Biochemist: The target is a phosphopantetheine-binding protein from Nocardiopsis, possibly just one domain of it: MFDKDDVRTRIVEFLGEIYPDRDDISITLRMTDLDSFGIVQLLLALEEHYDVAVLEEMSRFQGEGLEQFADFFSGIGVDTAPAATE

The binder is a nanobody, starting from this sequence: QVQLQESGGGLVQAGGSLRLSCTASGRVSRLVLMGWFRQAPGKEREFVATVLLVFPNTDYADSVKGRFTISRDNAKNTVYLQMNSLKPEDTAVYYCAALWIDRGGRRKLVIYWGQGTQVTVSS

The two are predicted to dock like this:
């Protein structure tokens, strides 16, 4: 489990790097406010930063917004941390 | 680790329609995105459409919005490109592409390509 406020901050920071010309980046966006490649880059950045495998758990995410996604992501780390070796 | 098999290209009159298919096999659980690119003679390969496999997002190039629709069949690991109102400028080789996450070191994306299928739109 990761600190929820840290996850929210990191998401906004990563999105700012992915979309340097957007001025509407905030935790209040919906996932569909991002293009598909941007979402992929966000997922990759989060997996790398937190050393987790979130992709296989995405089918469990049922929200629409980045706040809901941050809550979902913050709960993955302990239960879904891969033994990265498998 | 992933193979892409595509079909559905051909010759069609302007104003007509075609549907392309691309089926992924292998370690498909690591696929994050599938889509279509195209390359016309003398031009660089360009983006056409993508669908995110882990969330219901689609994206289109401006030149095809309203005419092309990408869709997926999760049970078959297949994506489709429905191409309507075809124009001669849509003539190109269409390539299926898939992004796969490599976790063998630092996380990185690996792209897999299909062999391409020719679409020719006659006037």
């Amino acid at each position: 489990m990761f600190d929820k406020d840290d996850v929210r901050t990191r998401i906004v920071e990563f999105l700012g790097e992915i979309y340097p010309d957007r001025d509407d980046i905030s935790i209040t966006l919906r996932m569909t406010d991002l293009d598909s490649f941007g979402i992929v880059q966000l997922l990759l950045a989060l997996e790398e930063h937190y050393d987790v495998a979130v992709l296989e758990e995405m089918s469990r995410f049922q929200g629409e917004g980045l706040e809901q996604f941050a809550d979902f992501f913050s709960g993955i780390g302990v239960d879904t941390a891969p033994a990265a070796t498998e | 680790q992933v193979q892409l098999q595509e079909s559905g290209g051909g010759l069609v009159q302007a104003g007509g329609s075609l549907r392309l298919s691309c089926t992924a096999s292998g370690r498909v659980s690591r696929l994050v995105l599938m889509g279509w690119f195209r390359q016309a003679p003398g031009k660089e390969r360009e983006f056409v459409a993508t669908v995110l496999l882990v969330f219901p997002n689609t994206d289109y190039a401006d030149s095809v919005k309203g005419r092309f629709t990408i869709s997926r069949d999760n049970a078959k690991n297949t994506v489709y490109l429905q191409m309507n109102s075809l124009k001669p400028e849509d003539t190109a080789v269409y390539y299926c592409a898939a992004l796969w996450i490599d976790r063998g070191g630092r996380r990185k994306l690996v792209i897999y390509w299909g062999q391409g299928t020719q679409v020719t739109v006659s006037s």

Numbering runs sequentially along each chain, with no antibody scheme. Where does the nanobody sit?

Structural biologist: On a mostly helical surface. Target M31, F37, I39, V40, L44, L55, M58 and F61 offer hydrophobic contacts, S36 offers hydrogen bonds, and D35, E47 and E56 carry negative charge. All structures and outcomes here are computed predictions, not measurements. Each mutant is compared with the template, our best nanobody so far.

Biochemist: Take V54I/F55W/R107N. In CDR2, V54 rests on target L55 and M58, and F55 on M31 and F61. In CDR3, R107 forms salt bridges with target E47 and D51. What is the predicted effect on binding?

Structural biologist: It strengthens, and this becomes the template. I54 keeps the same partners, W55 adds target T32 and M58, and N107 trades the salt bridges for a hydrogen bond to E47. The larger ring may cover the hydrophobic patch better, though no single mutation can take the credit.

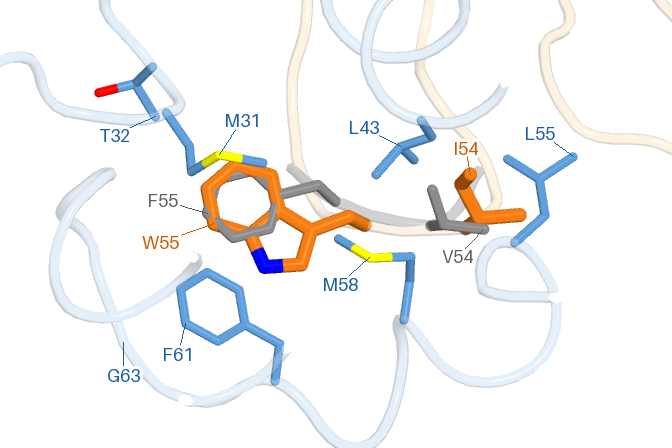
F55W and V54I near target M31, T32, L55, M58 and F61, with old side chains gray, new ones orange and target residues blue. Here and below, any dashes link polar atoms that lie close in one sampled model; some don't hold up in repeat predictions, and the text doesn't count them.

Biochemist: In P56I/N57R/G104M, P56 grazes target T32 and G104 has no lasting contact. N57 hydrogen-bonds to target S36 and the L34 backbone, and touches I39. Is this a predicted improvement?

Structural biologist: No, a large step backward. R57 bonds to the target backbone at T32 and L34 but loses the S36 hydrogen bond, while I56 and M104 add nothing. That lost bond may matter, as may replacing proline and glycine, which shape loops.

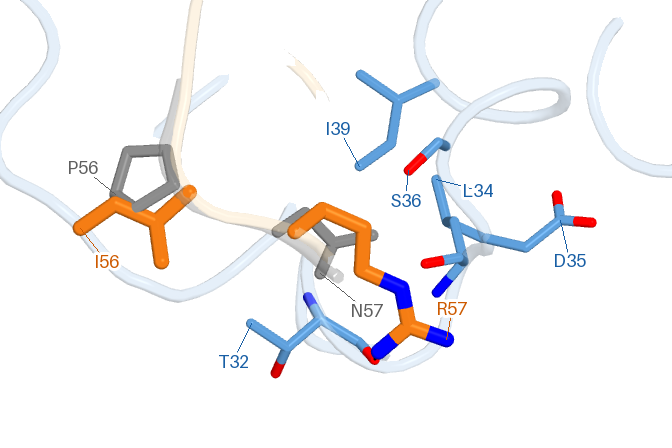
N57R and P56I beside target T32, L34, S36 and I39.

Biochemist: With V32L/R106G, V32 in CDR1 only brushes target L55, and R106 in CDR3 pairs with target E48. Which way does modelled binding move?

Structural biologist: Upward, so both mutations enter the template. L32 sits against target V40 and L55, while G106 makes no stable contact. Leucine's extra reach plausibly helps, although the glycine could contribute too.

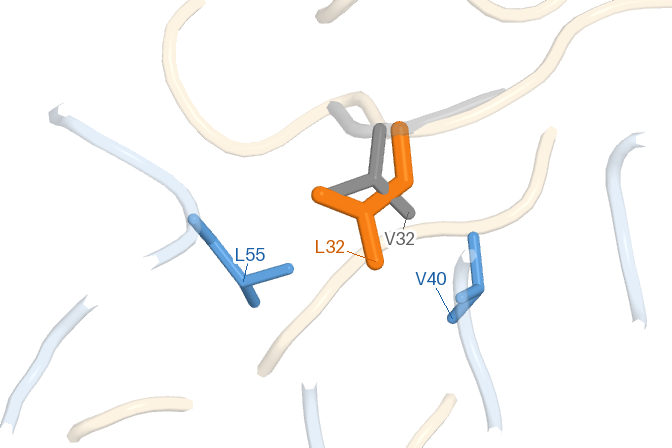
V32L beside target V40 and L55.

Biochemist: For R30P/L99I/L109M, R30 in CDR1 skims target E56. In CDR3, L99 lies against target F37 and L109 against L44. Is this predicted to harm binding?

Structural biologist: Yes, severely. P30 loses its faint contact, but I99 and M109 keep their partners, so the contacts explain little. Proline may distort CDR1, or the new hydrophobic shapes may fit less well.

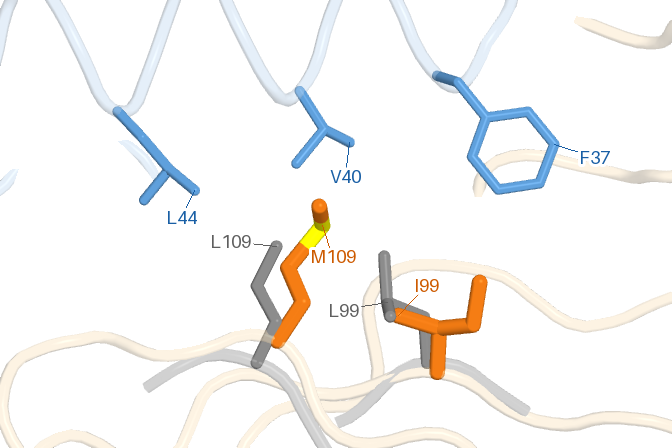
L109M and L99I near target F37, V40 and L44.

Biochemist: In T58A/V110I, T58 hardly reaches target S36, and V110 has no regular partner. Keep or toss, by prediction?

Structural biologist: Either; binding is about the same, and the template stays. A58 still just grazes S36, and I110 finds no partner. Both positions seem peripheral.

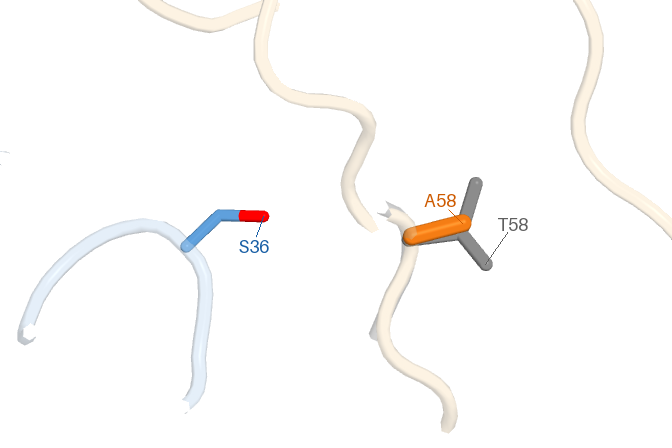
T58A beside target S36.

Biochemist: And V110I alone, at that noncontacting CDR3 position: what happens to computed binding?

Structural biologist: Essentially nothing. Nanobody W55 picks up target I39, but I110 itself stays out of the interface. This suggests the previous pair was not hiding opposing effects.

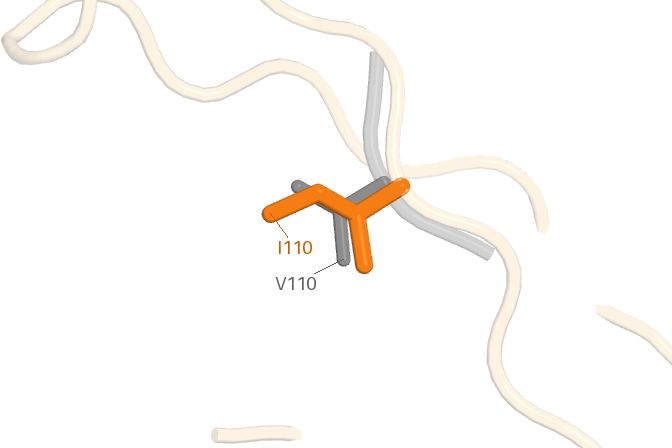
V110I, with no target residue near enough to be drawn.

Biochemist: N57S/R103Y changes the asparagine that bonds to target L34 and S36, and a CDR3 arginine that bridges to target E47 and E56. Is it expected to beat the template?

Structural biologist: No, it falls far behind. S57 keeps only the S36 bond, and Y103 merely brushes target E47 and L55. Serine is probably too short to serve both partners, and tyrosine cannot form salt bridges. Either loss could be responsible.

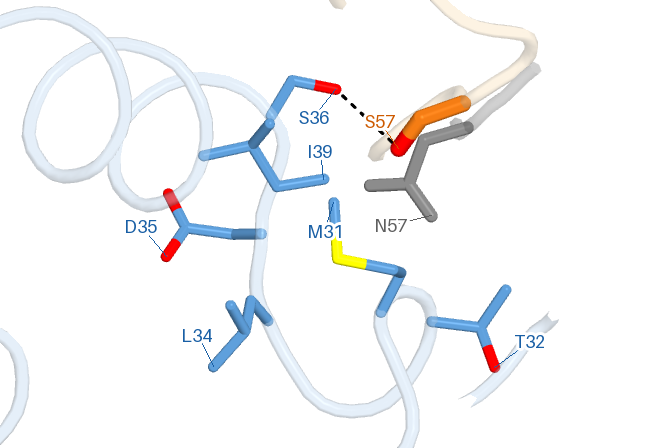
N57S near target L34, S36 and I39.

Biochemist: R30Y replaces the arginine that lightly touches target E56. Where does predicted binding go?

Structural biologist: It stays about level, and we retain the template. Y30 makes no persistent contact, so the arginine's charge appears dispensable here.

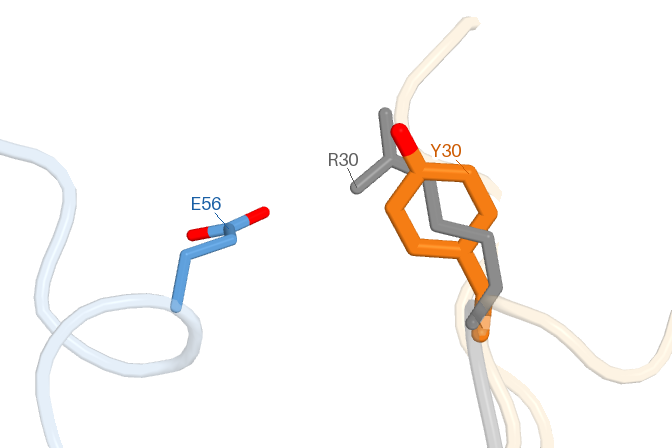
R30Y near target E56.

Biochemist: Now R30Y/I54A/W55V. Besides that light contact from R30, I54 meets target L55 and M58, and W55 covers M31, T32, M58 and F61. Does the model expect harm?

Structural biologist: Yes, a great deal. A54 retains only target M58, and V55 only F61. Since R30Y alone is neutral, the likely cause is the pair of smaller side chains leaving the hydrophobic patch poorly covered.

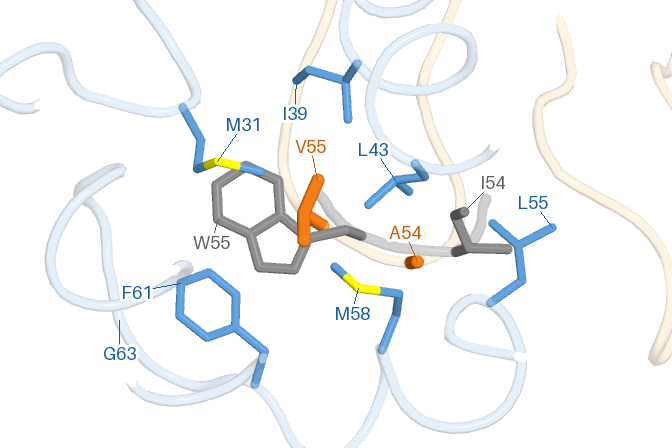
W55V and I54A near target M31, L55, M58 and F61.

Biochemist: L32P/L99G replaces two leucines, one against target V40 and L55, the other against F37. Do the predictions say keep or toss?

Structural biologist: Toss; binding worsens sharply. P32 holds V40 but loses L55, and G99 lets go of F37. Nanobody T50 now touches F37, apparently without compensating. Both mutations remove hydrophobic bulk and may also disturb their loops.

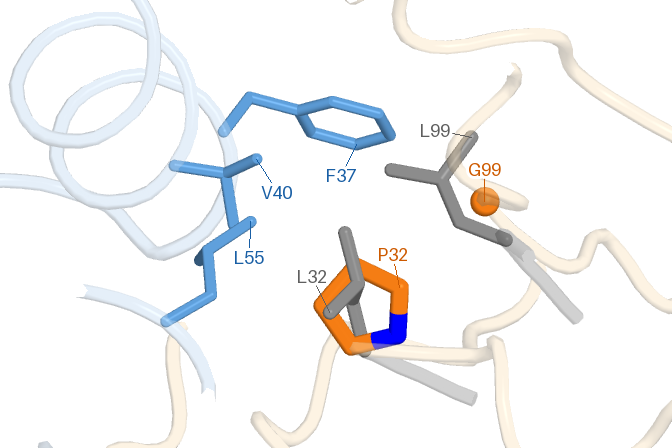
L32P and L99G near target F37, V40 and L55.

Biochemist: In L33Y/P56G, L33 in CDR1 leans on target S36, and P56 is at the fringe of target T32. What follows for modelled binding?

Structural biologist: It becomes much weaker, with no reliable placement of the nanobody and so no new contacts to interpret. Tyrosine might crowd the target helix, or glycine might loosen CDR2.

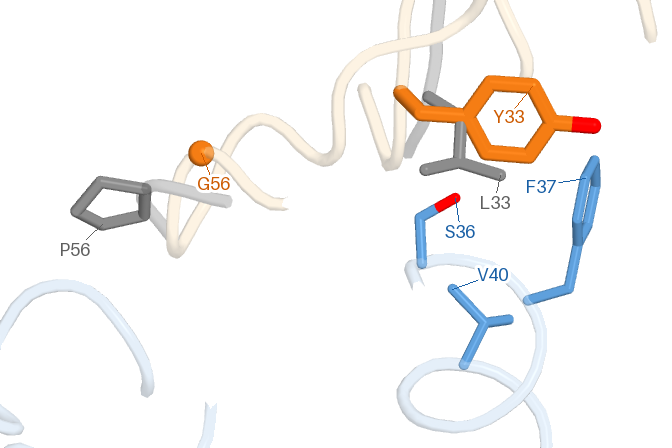
L33Y and P56G near target S36, F37 and V40.

Biochemist: Consider R30K/I54V/R103L. R30 grazes target E56, I54 contacts L55 and M58, and R103 pairs with E47 and E56. Is this a predicted advance?

Structural biologist: No, a major setback, again without a trustworthy bound structure. I suspect R103L, since leucine cannot pair with those glutamates and the other changes are conservative, but it is not tested alone.

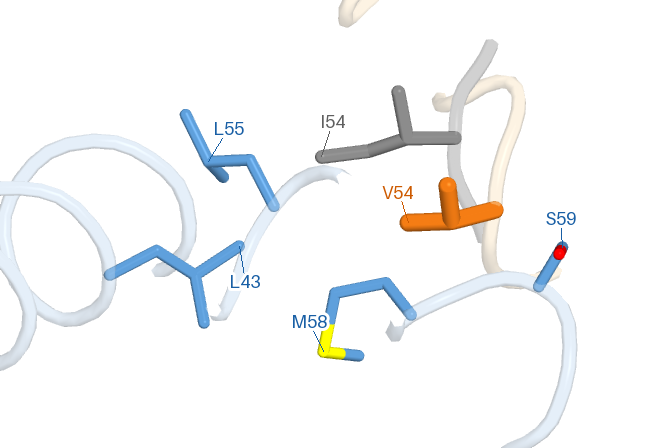
I54V near target L55 and M58.

Biochemist: L32P/L99V alters the leucine on target V40 and L55 and the one on F37. Which direction does computed binding take?

Structural biologist: Steeply downward. P32 again keeps only V40, and V99 scarcely reaches F37. Valine is hydrophobic but probably too short, though the proline prevents us from judging it separately.

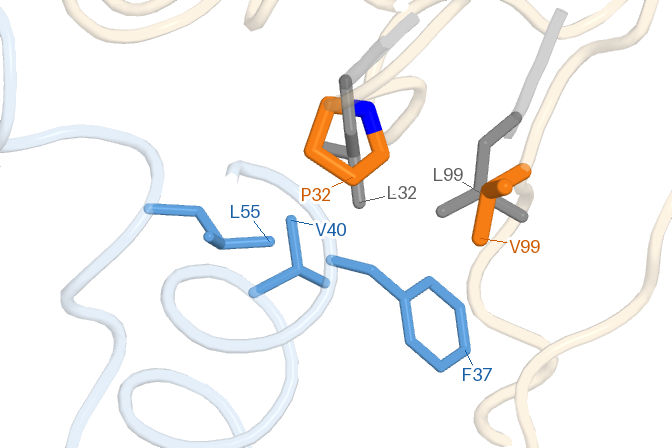
L32P and L99V near target F37, V40 and L55.

Biochemist: L33I changes only the branching of the side chain against target S36. Is it predicted to hurt?

Structural biologist: No, it helps, and joins the template. I33 touches target F37 and V40 as well as S36, and nanobody I101 gains a contact with target L44. Branching nearer the backbone seems to fit this helix face better at the same size.

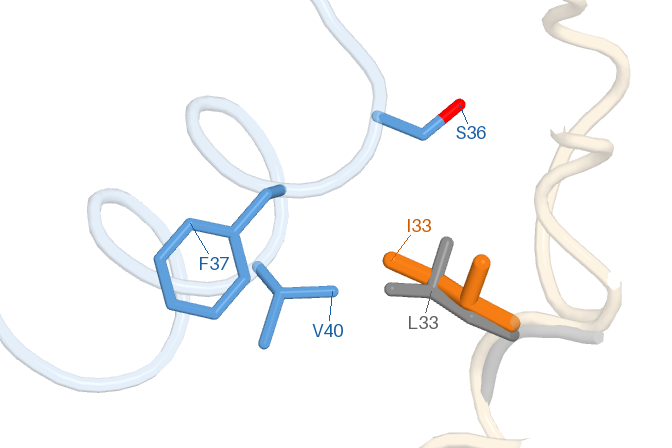
L33I beside target S36, F37 and V40.

Biochemist: For D59Y, the CDR2 aspartate lies against target D35 and hydrogen-bonds to both the side chain and backbone of S36. Keep or toss, on the model's evidence?

Structural biologist: Toss; binding worsens. Y59 lies against target L34 and D35 but loses both S36 bonds, and nanobody N57 loses its bond to L34. Nanobody T50 gains one to S36. Aspartate's hydrogen bonds apparently outweigh any repulsion from D35.

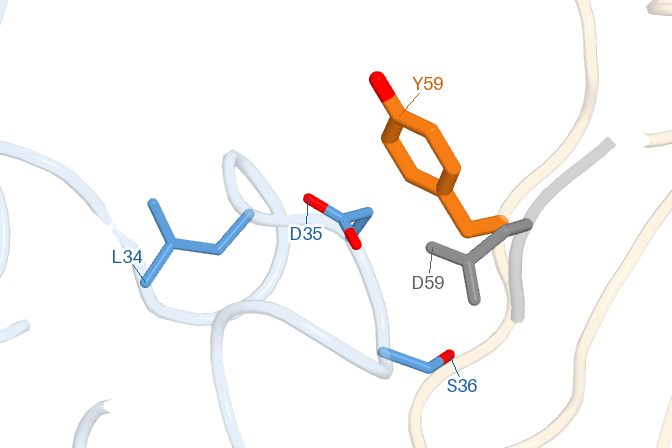
D59Y beside target L34, D35 and S36.

Biochemist: L99A shortens the leucine that rests on target F37. What is the expected consequence for binding?

Structural biologist: It weakens greatly. A99 makes only glancing contact with F37, and nanobody L109 exchanges target L44 for F37. This single mutation shows that position 99 matters, probably because it takes a larger side chain to meet the ring.

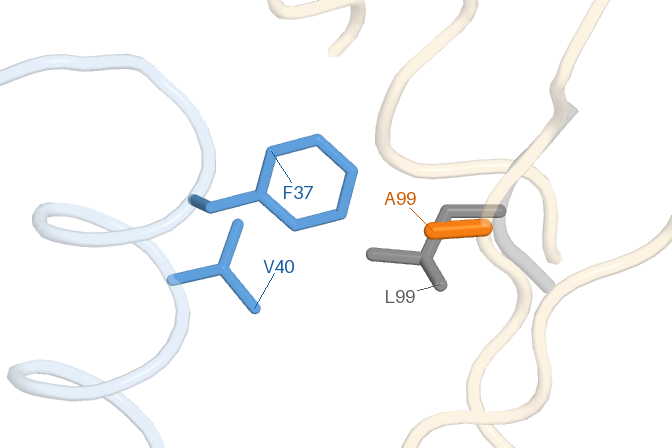
L99A near target F37 and V40.

Biochemist: L32D puts aspartate where leucine contacts target V40 and L55. Is that predicted to improve on the template?

Structural biologist: No, it is far worse, and the model cannot settle on a bound position. Burying a charge against two hydrophobic residues is probably costly, especially near acidic target E56.

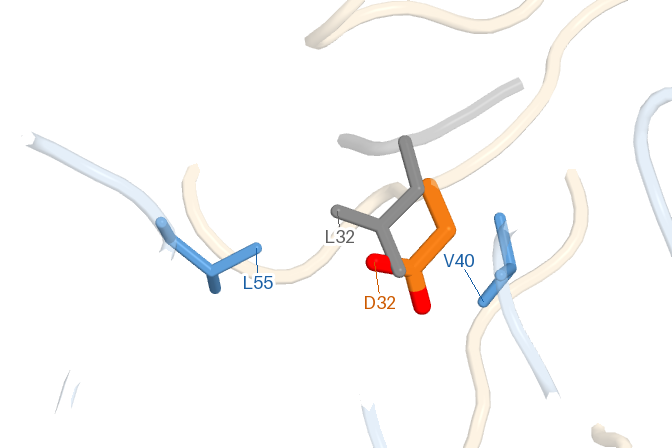
L32D near target V40 and L55.

Biochemist: In N57R/L99M, N57 bonds to target L34 and S36, and L99 contacts F37. How does predicted binding shift?

Structural biologist: Downward. M99 still meets F37. R57 bonds to the target backbone at T32 and L34, but again touches S36 without a hydrogen bond. That loss, or methionine's different shape, could explain the decline.

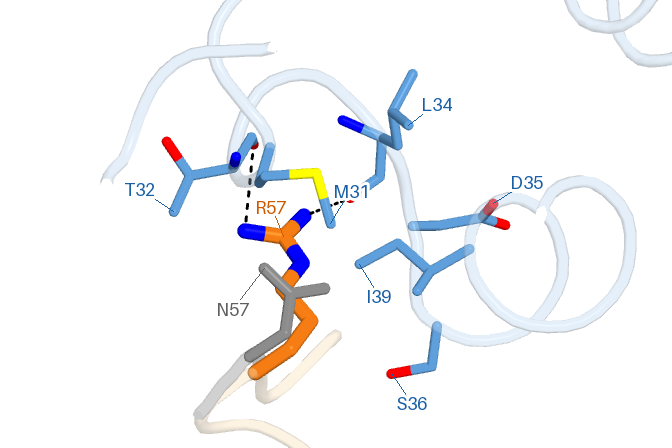
N57R near target T32, L34, S36 and I39.

Biochemist: With L52D/L99Y, L52 in CDR2 sits on target S36 and I39, and L99 on F37. Is modelled binding likely to suffer?

Structural biologist: Yes, heavily. D52 loses I39, while Y99 still touches F37. Nearby, nanobody I54, W55 and N57 each lose a contact. A charge beside I39 may unsettle CDR2, though tyrosine could also be too bulky.

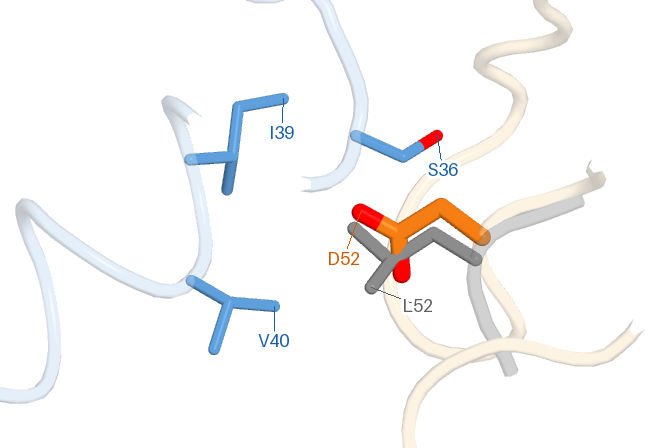
L52D near target S36, I39 and V40.

Biochemist: Which design comes out best overall?

Structural biologist: The one carrying V32L/L33I/V54I/F55W/R106G/R107N. It is predicted to bind far better than the start, with a confidently modelled interface. Its sequence is: QVQLQESGGGLVQAGGSLRLSCTASGRVSRLLIMGWFRQAPGKEREFVATVLLIWPNTDYADSVKGRFTISRDNAKNTVYLQMNSLKPEDTAVYYCAALWIDRGGGNKLVIYWGQGTQVTVSS

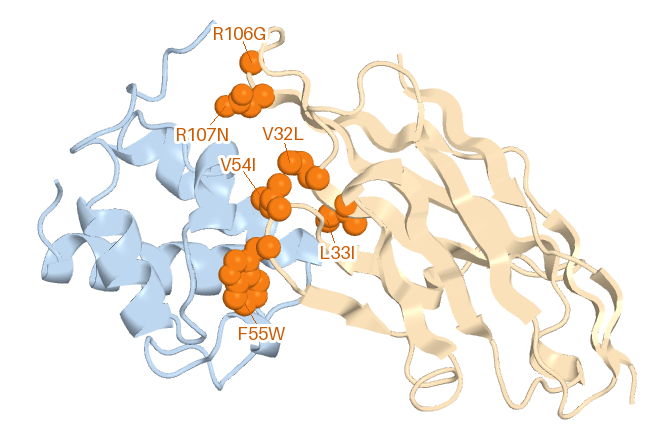
The final complex, with the target pale blue, the nanobody pale orange and side chains that differ from the start as orange spheres.

Biochemist: So what does this target want from a binder?

Structural biologist: The predictions favor well-fitted hydrophobic side chains. In CDR1, that means L32 against target V40 and L55, and I33 against S36, F37 and V40. In CDR2, L52 meets target I39, while I54 and W55 cover the patch formed by M31, L55, M58 and F61. In CDR3, L99 meets target F37, and I101 and L109 rest on L44. Every mutant replacing L99 fares worse, though only alanine is tested alone.

They also favor keeping specific polar contacts: nanobody N57 and D59 hydrogen-bonding around target S36, and R103 pairing with target E47 and E56. Not every salt bridge is needed, since the mutants that remove R106 and R107 improve. Nanobody positions 58 and 110 tolerate the changes tried, and position 30 accepts tyrosine, although R30 pairs with target E56 in the final model.

The predictions argue against a negative charge at nanobody position 32, a small side chain at 99, tyrosine at 59 and shrinking 54 and 55 together. On the less direct evidence of combined mutants, they also discourage aspartate at 52, proline in CDR1, and replacing P56, N57 or R103.